# Designing a nanobody against a DUF2750 domain-containing protein

The site on this target, a DUF2750 domain-containing protein from Cytophagales, mixes acidic side chains with hydrophobic patches on a largely helical surface. A binder has to cover the greasy parts without leaving the nearby charges cut off from both water and polar partners.

Target sequence: MKAKKGSLNPSTVQEIPLALSKENVKWLLKDIINGQSKYTHFDFAEWCYRQMAPIIQQDIELEDIGIESDVWEVICDVDAQWELFLVNTLPHQELIRADFSQVRLPLDWFSSWYKKLEK

Starting nanobody: DVQLVESGGGLVQPGGSLRLSCAASGRTFSIKIMGWFRQAPGKEREFIGAIGGGLDNTYYALSEKGRFTISRDNSKNTLYLQMNSLRPEDTAVYYCAAKTFGLSLDENYFDYWGQGTLVTVSS

In silico complex, binder last:
């Protein structure tokens, strides 16, 4: 059991070169919903993780980073739901070394996340 | 910085029901996933299921199919485990746990744990 959050092979994930903002999260979600995204669901989930992990690991308070709470809740939930989906749908051996680029979450989850950000 | 307190354990007869609660306090914005584990005497701690914070989607270990329901009330920062059709094999200490990061549901990746609440199913 050598797998950790970084157990995924980073070379199989396409980097999303966007800063964390409500506008960018909404944009990424909309592209996925519409089938226009060049990024996989895996790329997006990994991007969400990479935005939030330094904040949690460095013990920074949410209000000190200037991120709106609805944005935080969405990216955190994307990361959480991605993990839960993988562990409930893939055997353990595939979780350790699998390329998740073909794994797709239900599209209505993206719609639900998008709606949370429309306010 | 996150505190978890379980309640609701006790003695129940086979076929009965019990609802466990877990109140979270502290830096609750940092919680990614909450879950329930249990540990029967002489056995390893066992994953029951988990829930995320946003969509309230819930995932269960296959062995718990249909009898246990996990829910969460975000306004109270409280996690619930509804257990129905209880059997003597369900006798265990039940633990609430939370994690802030990591991709594994292995117990070593849960950062915060409650003290546990004992459930005894006996005729």
């Amino acid at each position: 059991m050598k797998a950790k959050k970084g157990s995924l092979n980073p070379s199989t994930v396409q980097e999303i070169p966007l800063a964390l903002s409500k506008e960018n999260v909404k944009w990424l979600l909309k592209d996925i919903i519409n089938g226009q995204s060049k990024y996989t669901h895996f790329d997006f989930a990994e991007w969400c993780y990479r935005q939030m992990a330094p904040i949690i690991q460095q013990d920074i308070e949410l209000e000190d980073i200037g991120i709106e709470s609805d944005v935080w809740e969405v990216i955190c939930d994307v990361d959480a739901q991605w993990e839960l989906f993988l562990v409930n749908t893939l055997p353990h051996q595939e979780l350790i070394r699998a390329d998740f680029s073909q794994v797709r979450l239900p599209l209505d989850w993206f719609s639900s996340w998008y709606k949370k950000l429309e306010k | 910085d996150v505190q978890l307190v379980e309640s609701g354990g006790g003695l129940v007869q086979p076929g009965g029901s019990l609802r466990l609660s877990c109140a979270a306090s502290g830096r609750t914005f940092s919680i990614k996933i909450m879950g329930w584990f249990r540990q029967a005497p002489g056995k390893e701690r066992e994953f029951i299921g988990a829930i995320g914070g946003g969509l309230d989607n819930t995932y269960y270990a296959l062995s718990e199919k249909g009898r246990f329901t996990i829910s969460r009330d975000n306004s109270k920062n409280t996690l619930y485990l509804q257990m129905n059709s209880l059997r003597p094999e369900d006798t265990a200490v039940y633990y609430c746990a939370a994690k802030t990061f990591g991709l594994s549901l292995d117990e070593n990746y849960f950062d915060y744990w409650g003290q546990g609440t004992l459930v005894t199913v006996s005729s």

Every structure and binding effect here is computed by a predictive model, not measured. Residues are numbered sequentially along each chain, without an antibody numbering scheme. Replacements are always in the binder, whose binding loops are CDR1, CDR2 and CDR3. Each variant is made from and compared with the template, the best design so far.

1. What does L103F do in CDR3, where Leu103 rests against the target's Lys5 and Glu83? Prediction: binding is stronger, and the variant becomes the template. Phe103 keeps the contact with Glu83, gives up Lys5 and reaches target Leu86 and Leu95. The larger ring probably covers this hydrophobic patch better than leucine can.

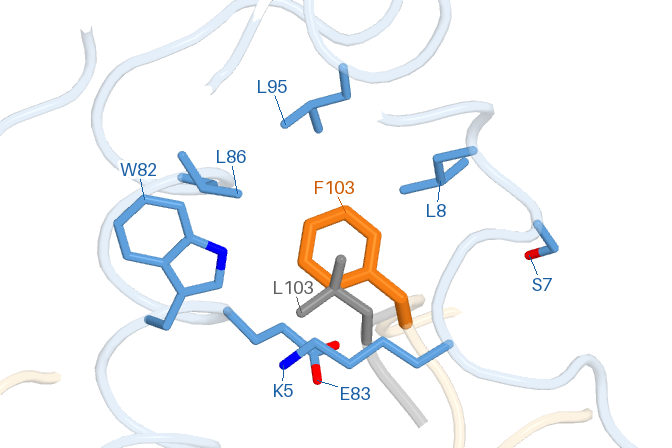
L103F near target Lys5, Glu83, Leu86 and Leu95, with the old side chain gray, the new one orange and target residues blue. These views use one predicted model apiece and draw its polar contacts as dashes; only those that persist from model to model count as bonds in the text.

2. How do S30M, I51F, Y59Q and F103W fare together? Ser30 and Ile51 graze target Ile56 and Leu84 respectively, Tyr59 lies on target Val87 and Asn88, and Phe103 meets target Glu83, Leu86 and Leu95. Prediction: binding is about the same, so the template stays. Trp103 shifts to target Lys5, Gly6 and Ala98. Gln59 touches target Leu84 and Trp109 and makes a backbone hydrogen bond to Gln81, which loses its bond to binder Asn57. Gains and losses may cancel.

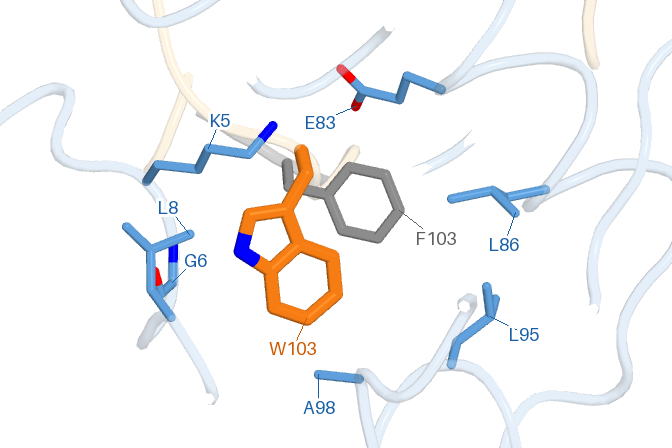
F103W with target Lys5, Gly6, Glu83, Leu86, Leu95 and Ala98.

3. What follows from L55S, F101Q, F103I and S104Y? Leu55 sits against target Gln81, Trp109 and Trp113, Phe101 against target Tyr49, and Phe103 against the leucine patch. The backbone of Ser104 bonds to target Glu83. Prediction: binding is much weaker, and the variant is dropped. No reliable arrangement of the complex emerges. Shrinking several hydrophobic side chains is a plausible cause, but so is crowding by the new tyrosine.

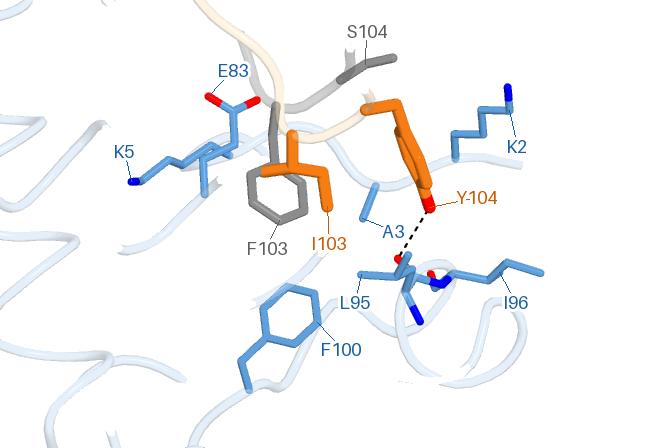
F103I and S104Y with target residues including Lys5, Glu83 and Leu95.

4. What happens with L55Q, Y59F, Y109L and D111P? Leu55 lies on the target's Trp109 and Trp113, Tyr59 on its Val87 and Asn88, and Tyr109 on its Lys2, while Asp111 has no lasting contact. Prediction: much weaker binding, leaving the template as it is. The binder cannot be placed with confidence, so contacts offer no explanation. A polar group beside the tryptophans or a proline that distorts CDR3 could contribute.

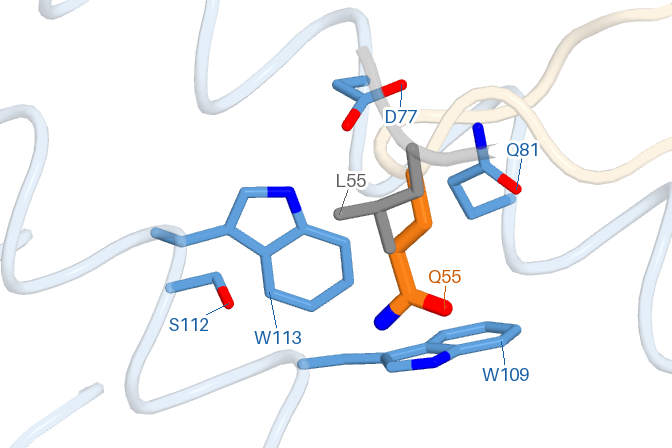
L55Q, laid onto the earlier design's pose, near target Asp77, Gln81, Trp109 and Trp113.

5. What does L55H do alone? Besides touching target Gln81 and both tryptophans, this CDR2 leucine bonds through its backbone to target Asp77. Prediction: binding is essentially unchanged, and leucine stays. His55 hydrogen-bonds to Asp77 and Trp113 and still lies against Gln81 and Trp113, but leaves Trp109. The added polar bonding seems to offset the lost hydrophobic contact.

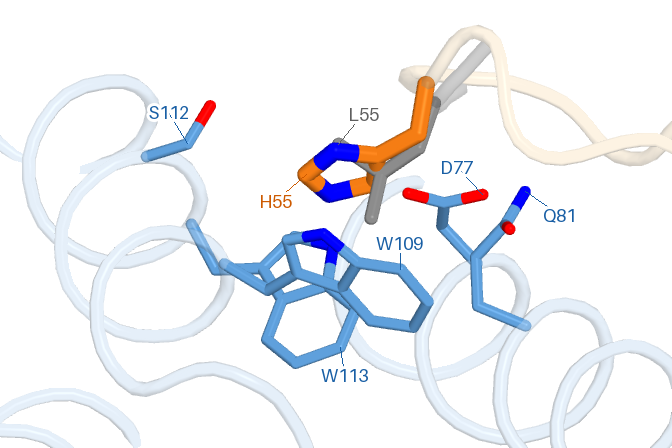
L55H with target Asp77, Gln81, Trp109 and Trp113.

6. How does G102W affect CDR3, where Gly102 only brushes target Glu83? Prediction: binding becomes much weaker, so glycine is retained. Trp102 meets Ala3 and Lys4 near the target's N-terminus. These contacts apparently cannot repay the cost of fitting a bulky residue into a loop that may depend on glycine's small size or flexibility.

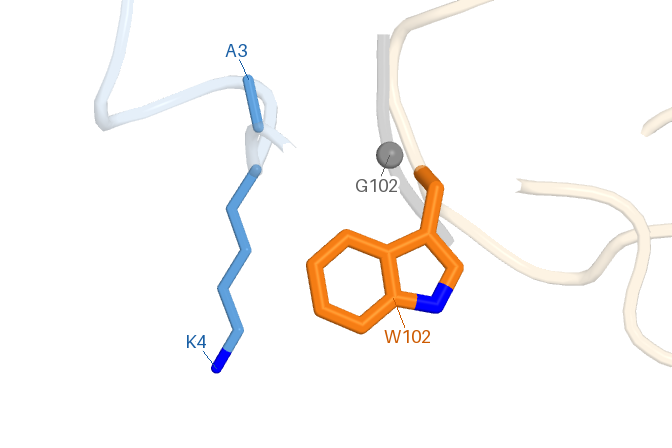
G102W beside target Ala3 and Lys4.

7. What is the joint effect of G52Y, G54A, T58R and G102R? Gly52 skims target Asp77, Ala80, Gln81 and Leu84, and Gly102 skims target Glu83. The backbones of Gly54 and Thr58 bond to target Asp77 and Asn88 respectively. Prediction: far weaker binding, and nothing is carried forward. The modelled complex is too uncertain to read. Side chains added at closely placed glycines may hold the loops off the helix, though no single replacement can be blamed.

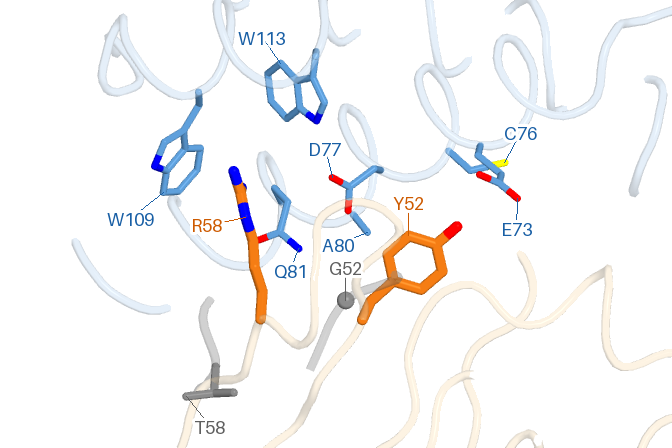
G52Y and T58R with target residues including Asp77, Ala80, Gln81 and Trp109.

8. What comes of the charge reversal D111K, at a CDR3 aspartate with no persistent target partner? Prediction: binding holds about level, and the template keeps Asp111. Lys111 finds no steady partner either, which suggests that charge here matters little to the interface.

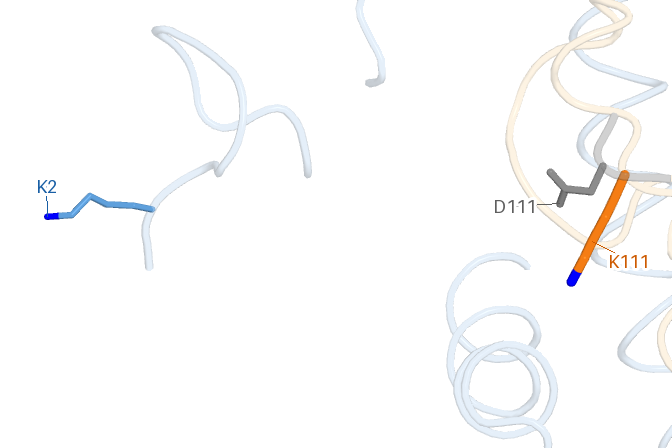
D111K shown with target Lys2.

9. What does S104G do, given that the backbone of Ser104 in CDR3 hydrogen-bonds to target Glu83? Prediction: binding is much stronger, and this becomes the template, with Phe103 retained. Gly104 makes the same bond, so the contacts do not explain the gain. Glycine allows backbone angles that are costly for other residues and may let the loop hold that bond with less strain.

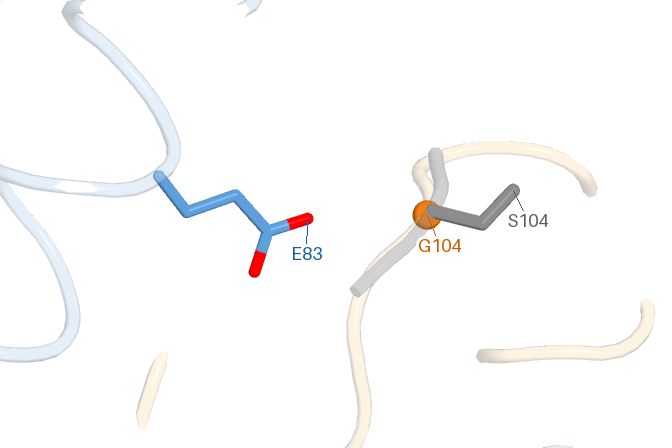
S104G beside target Glu83.

10. How does L105I fare next door, where Leu105 leans on target Val87? Prediction: weaker binding, so leucine remains. Ile105 still touches Val87, and the change of outcome has no obvious source in the contacts. Isoleucine branches closer to the backbone, which may fit this stretch of loop less comfortably.

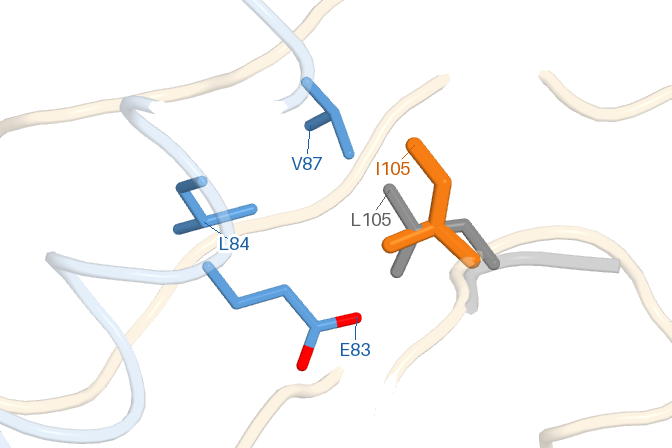
L105I with target Glu83, Leu84 and Val87.

11. What happens with G54N in CDR2, where the glycine backbone bonds to target Asp77? Prediction: binding weakens, and the replacement is set aside. Asn54 keeps the bond and reaches target Lys116. Binder Gly53 also gains a backbone bond to Asp77, and binder Phe101 a contact with target Tyr49. The added contacts do not account for the loss, which might reflect loop strain or the cost of taking water from an amide.

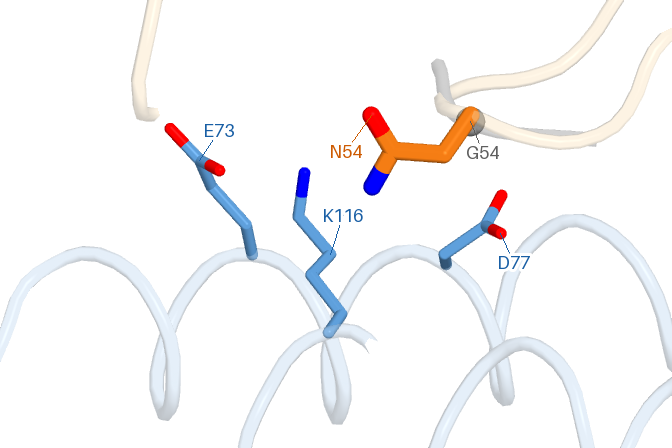
G54N with target Glu73, Asp77 and Lys116.

12. What do S30I, M34S, G53Q and Y109D do together? Ser30 in CDR1 lightly touches target Ile56, and Gly53 in CDR2 grazes target Asp77 and Gln81. Met34 and Tyr109 have no stable target contact in this template. Prediction: binding is stronger, and all four replacements enter the template. Ile30 settles on Ile56 and Asp109 forms a salt bridge with target Lys2. Gln53 only brushes Asp77, Ser34 has no steady partner, and binder Asn57 loses a hydrogen bond to target Asn88. The new hydrophobic contact and charge pair are plausible contributors, but neither is tested alone.

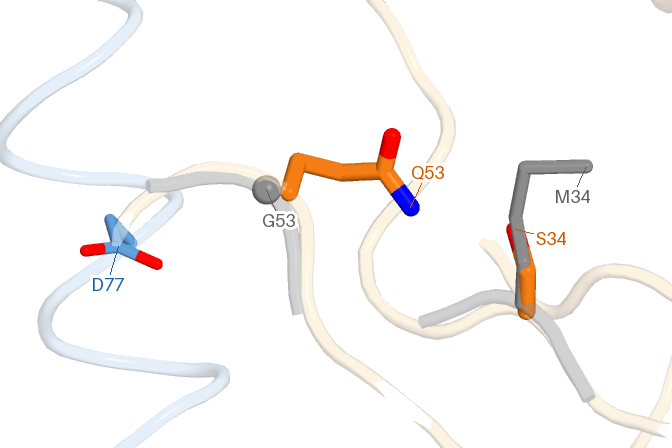
G53Q and M34S shown with target Asp77.

13. What is the effect of D106E, which lengthens a CDR3 acid that just reaches target Lys2? Prediction: there is no appreciable change in binding, and Asp106 stays. Glu106 has no consistent target contact. The original touch was probably too marginal to matter.

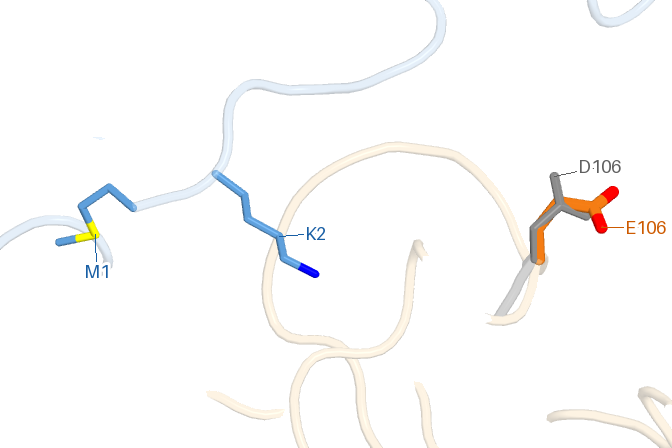
D106E with target Met1 and Lys2.

14. How does F101L fare, when Phe101 in CDR3 lies against target Tyr49, Ile56 and Gln57? Prediction: binding is comparable, and the template is unchanged. Leu101 keeps those partners and adds target Ala53, while binder Arg27 loses a bond to the backbone of target Gln58 and comes to rest on target Asp59. An aromatic ring appears unnecessary for covering this patch.

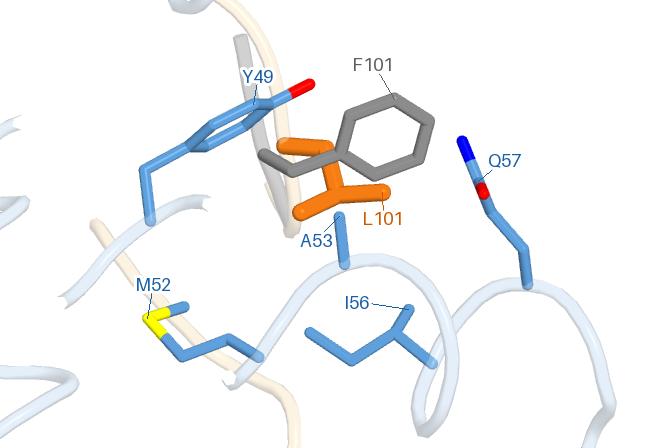
F101L among target Tyr49, Met52, Ala53, Ile56 and Gln57.

15. What results from F29L, N57R, G102L and D106E? Phe29 in CDR1 nestles among target Glu61, Leu62, Ile65 and Trp72. Asn57 bonds to target Gln81 and touches Trp109, while Gly102 and Asp106 make only glancing contacts. Prediction: binding is far weaker, and the template stands. Leu29 retains only Leu62 and a backbone bond to Trp72, Arg57 touches Gln81 without the hydrogen bond, and binder Leu55 loses Gln81. Leu102 meets target Ala3 and Lys4, as tryptophan did in variant 6, making it a suspect. D106E was neutral alone, but the other replacements cannot be separated.

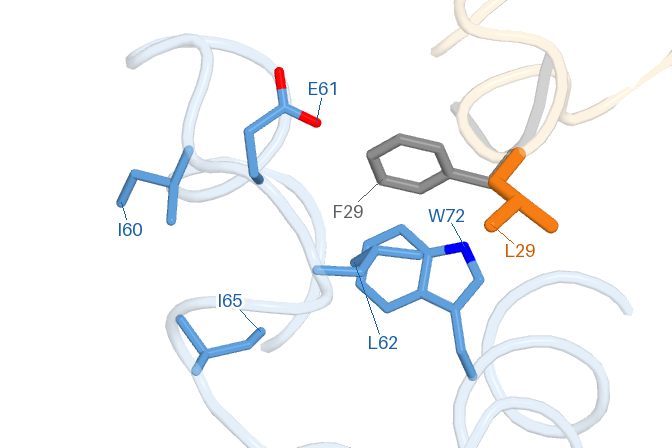
F29L with target Ile60, Glu61, Leu62, Ile65 and Trp72.

16. What does F101W do to the residue that covers target Tyr49, Ile56 and Gln57? Prediction: binding stays much the same, so Phe101 is kept. Trp101 leaves that patch and lies against target Lys5. Either the new contact compensates, or the patch contributes only modestly.

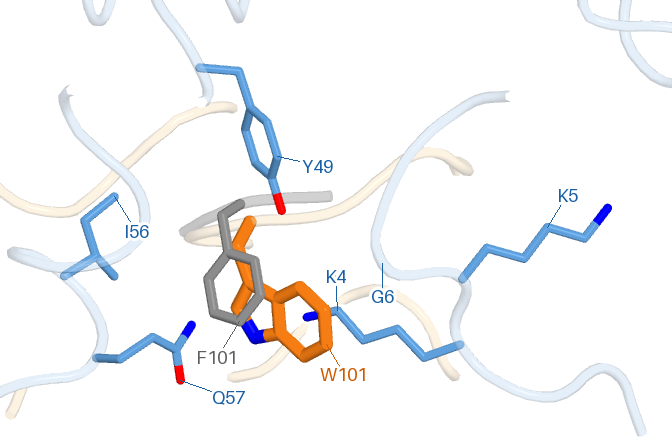
F101W with target Lys5, Tyr49, Ile56 and Gln57.

17. How does I51Y affect CDR2, where Ile51 scarcely meets target Leu84? Prediction: binding is weaker, and isoleucine stays. Tyr51 makes the same faint contact, so the interface gives no clear reason. Tyrosine may disturb the packing that supports the loop, although phenylalanine here was part of the neutral variant 2, so size alone may not be the cause.

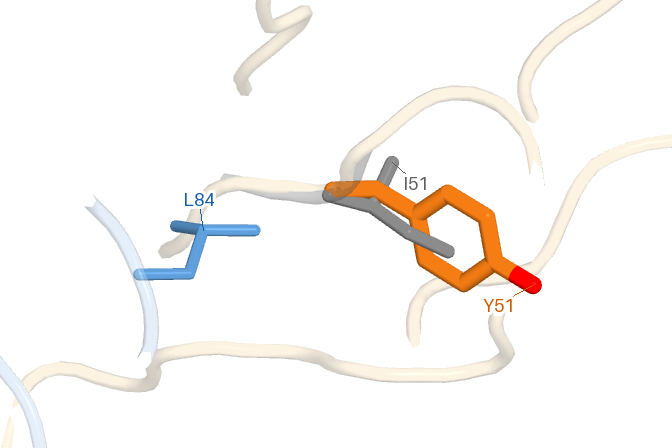
I51Y near target Leu84.

The best design overall is variant 12, which carries S30I, M34S, G53Q, L103F, S104G and Y109D. Its predicted binding is much stronger than that of the starting nanobody, and its interface is modelled with confidence.

Final sequence: DVQLVESGGGLVQPGGSLRLSCAASGRTFIIKISGWFRQAPGKEREFIGAIGQGLDNTYYALSEKGRFTISRDNSKNTLYLQMNSLRPEDTAVYYCAAKTFGFGLDENDFDYWGQGTLVTVSS

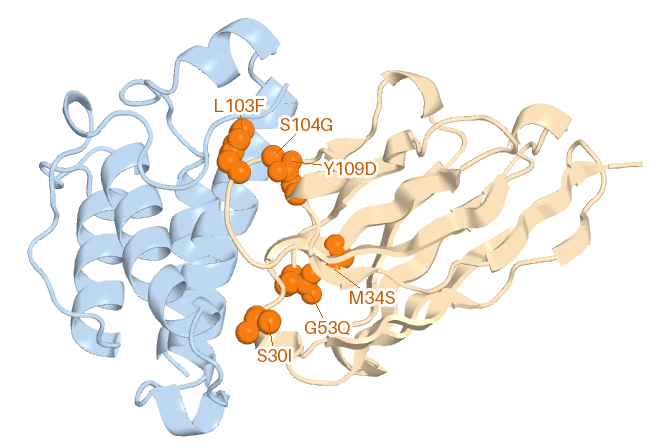
The final complex, with the target pale blue, the binder pale orange and the side chains that differ from the start as orange spheres.

The predictions favor a binder that gives the target's acidic helix polar partners. Binder Lys32 forms salt bridges with target Asp79 and Glu83, and binder Lys99 also pairs with Glu83. The backbones of binder Gly54 and Leu55 bond to target Asp77, that of binder Gly104 bonds to Glu83, and binder Asn57 bonds to target Gln81. Farther out, binder Arg27 pairs with target Asp59, and binder Asp109 with target Lys2. These salt bridges appear in the model, but none is tested in isolation.

Around them, the predictions favor hydrophobic cover: binder Phe29 by target Leu62 and Trp72, Ile30 on target Ile56, Ile33 on target Ala80 and Leu84, and Tyr59 on target Val87. Single replacements support phenylalanine over leucine at binder position 103, leucine over isoleucine at 105, and glycine at 54, 102 and 104. There is more freedom at 55, which accepts leucine or histidine, and at 101, which accepts phenylalanine, leucine or tryptophan. The changes to avoid are bulk at 102, asparagine at 54, isoleucine at 105 and tyrosine at 51, each of which weakens predicted binding even while it keeps or adds contact with the target.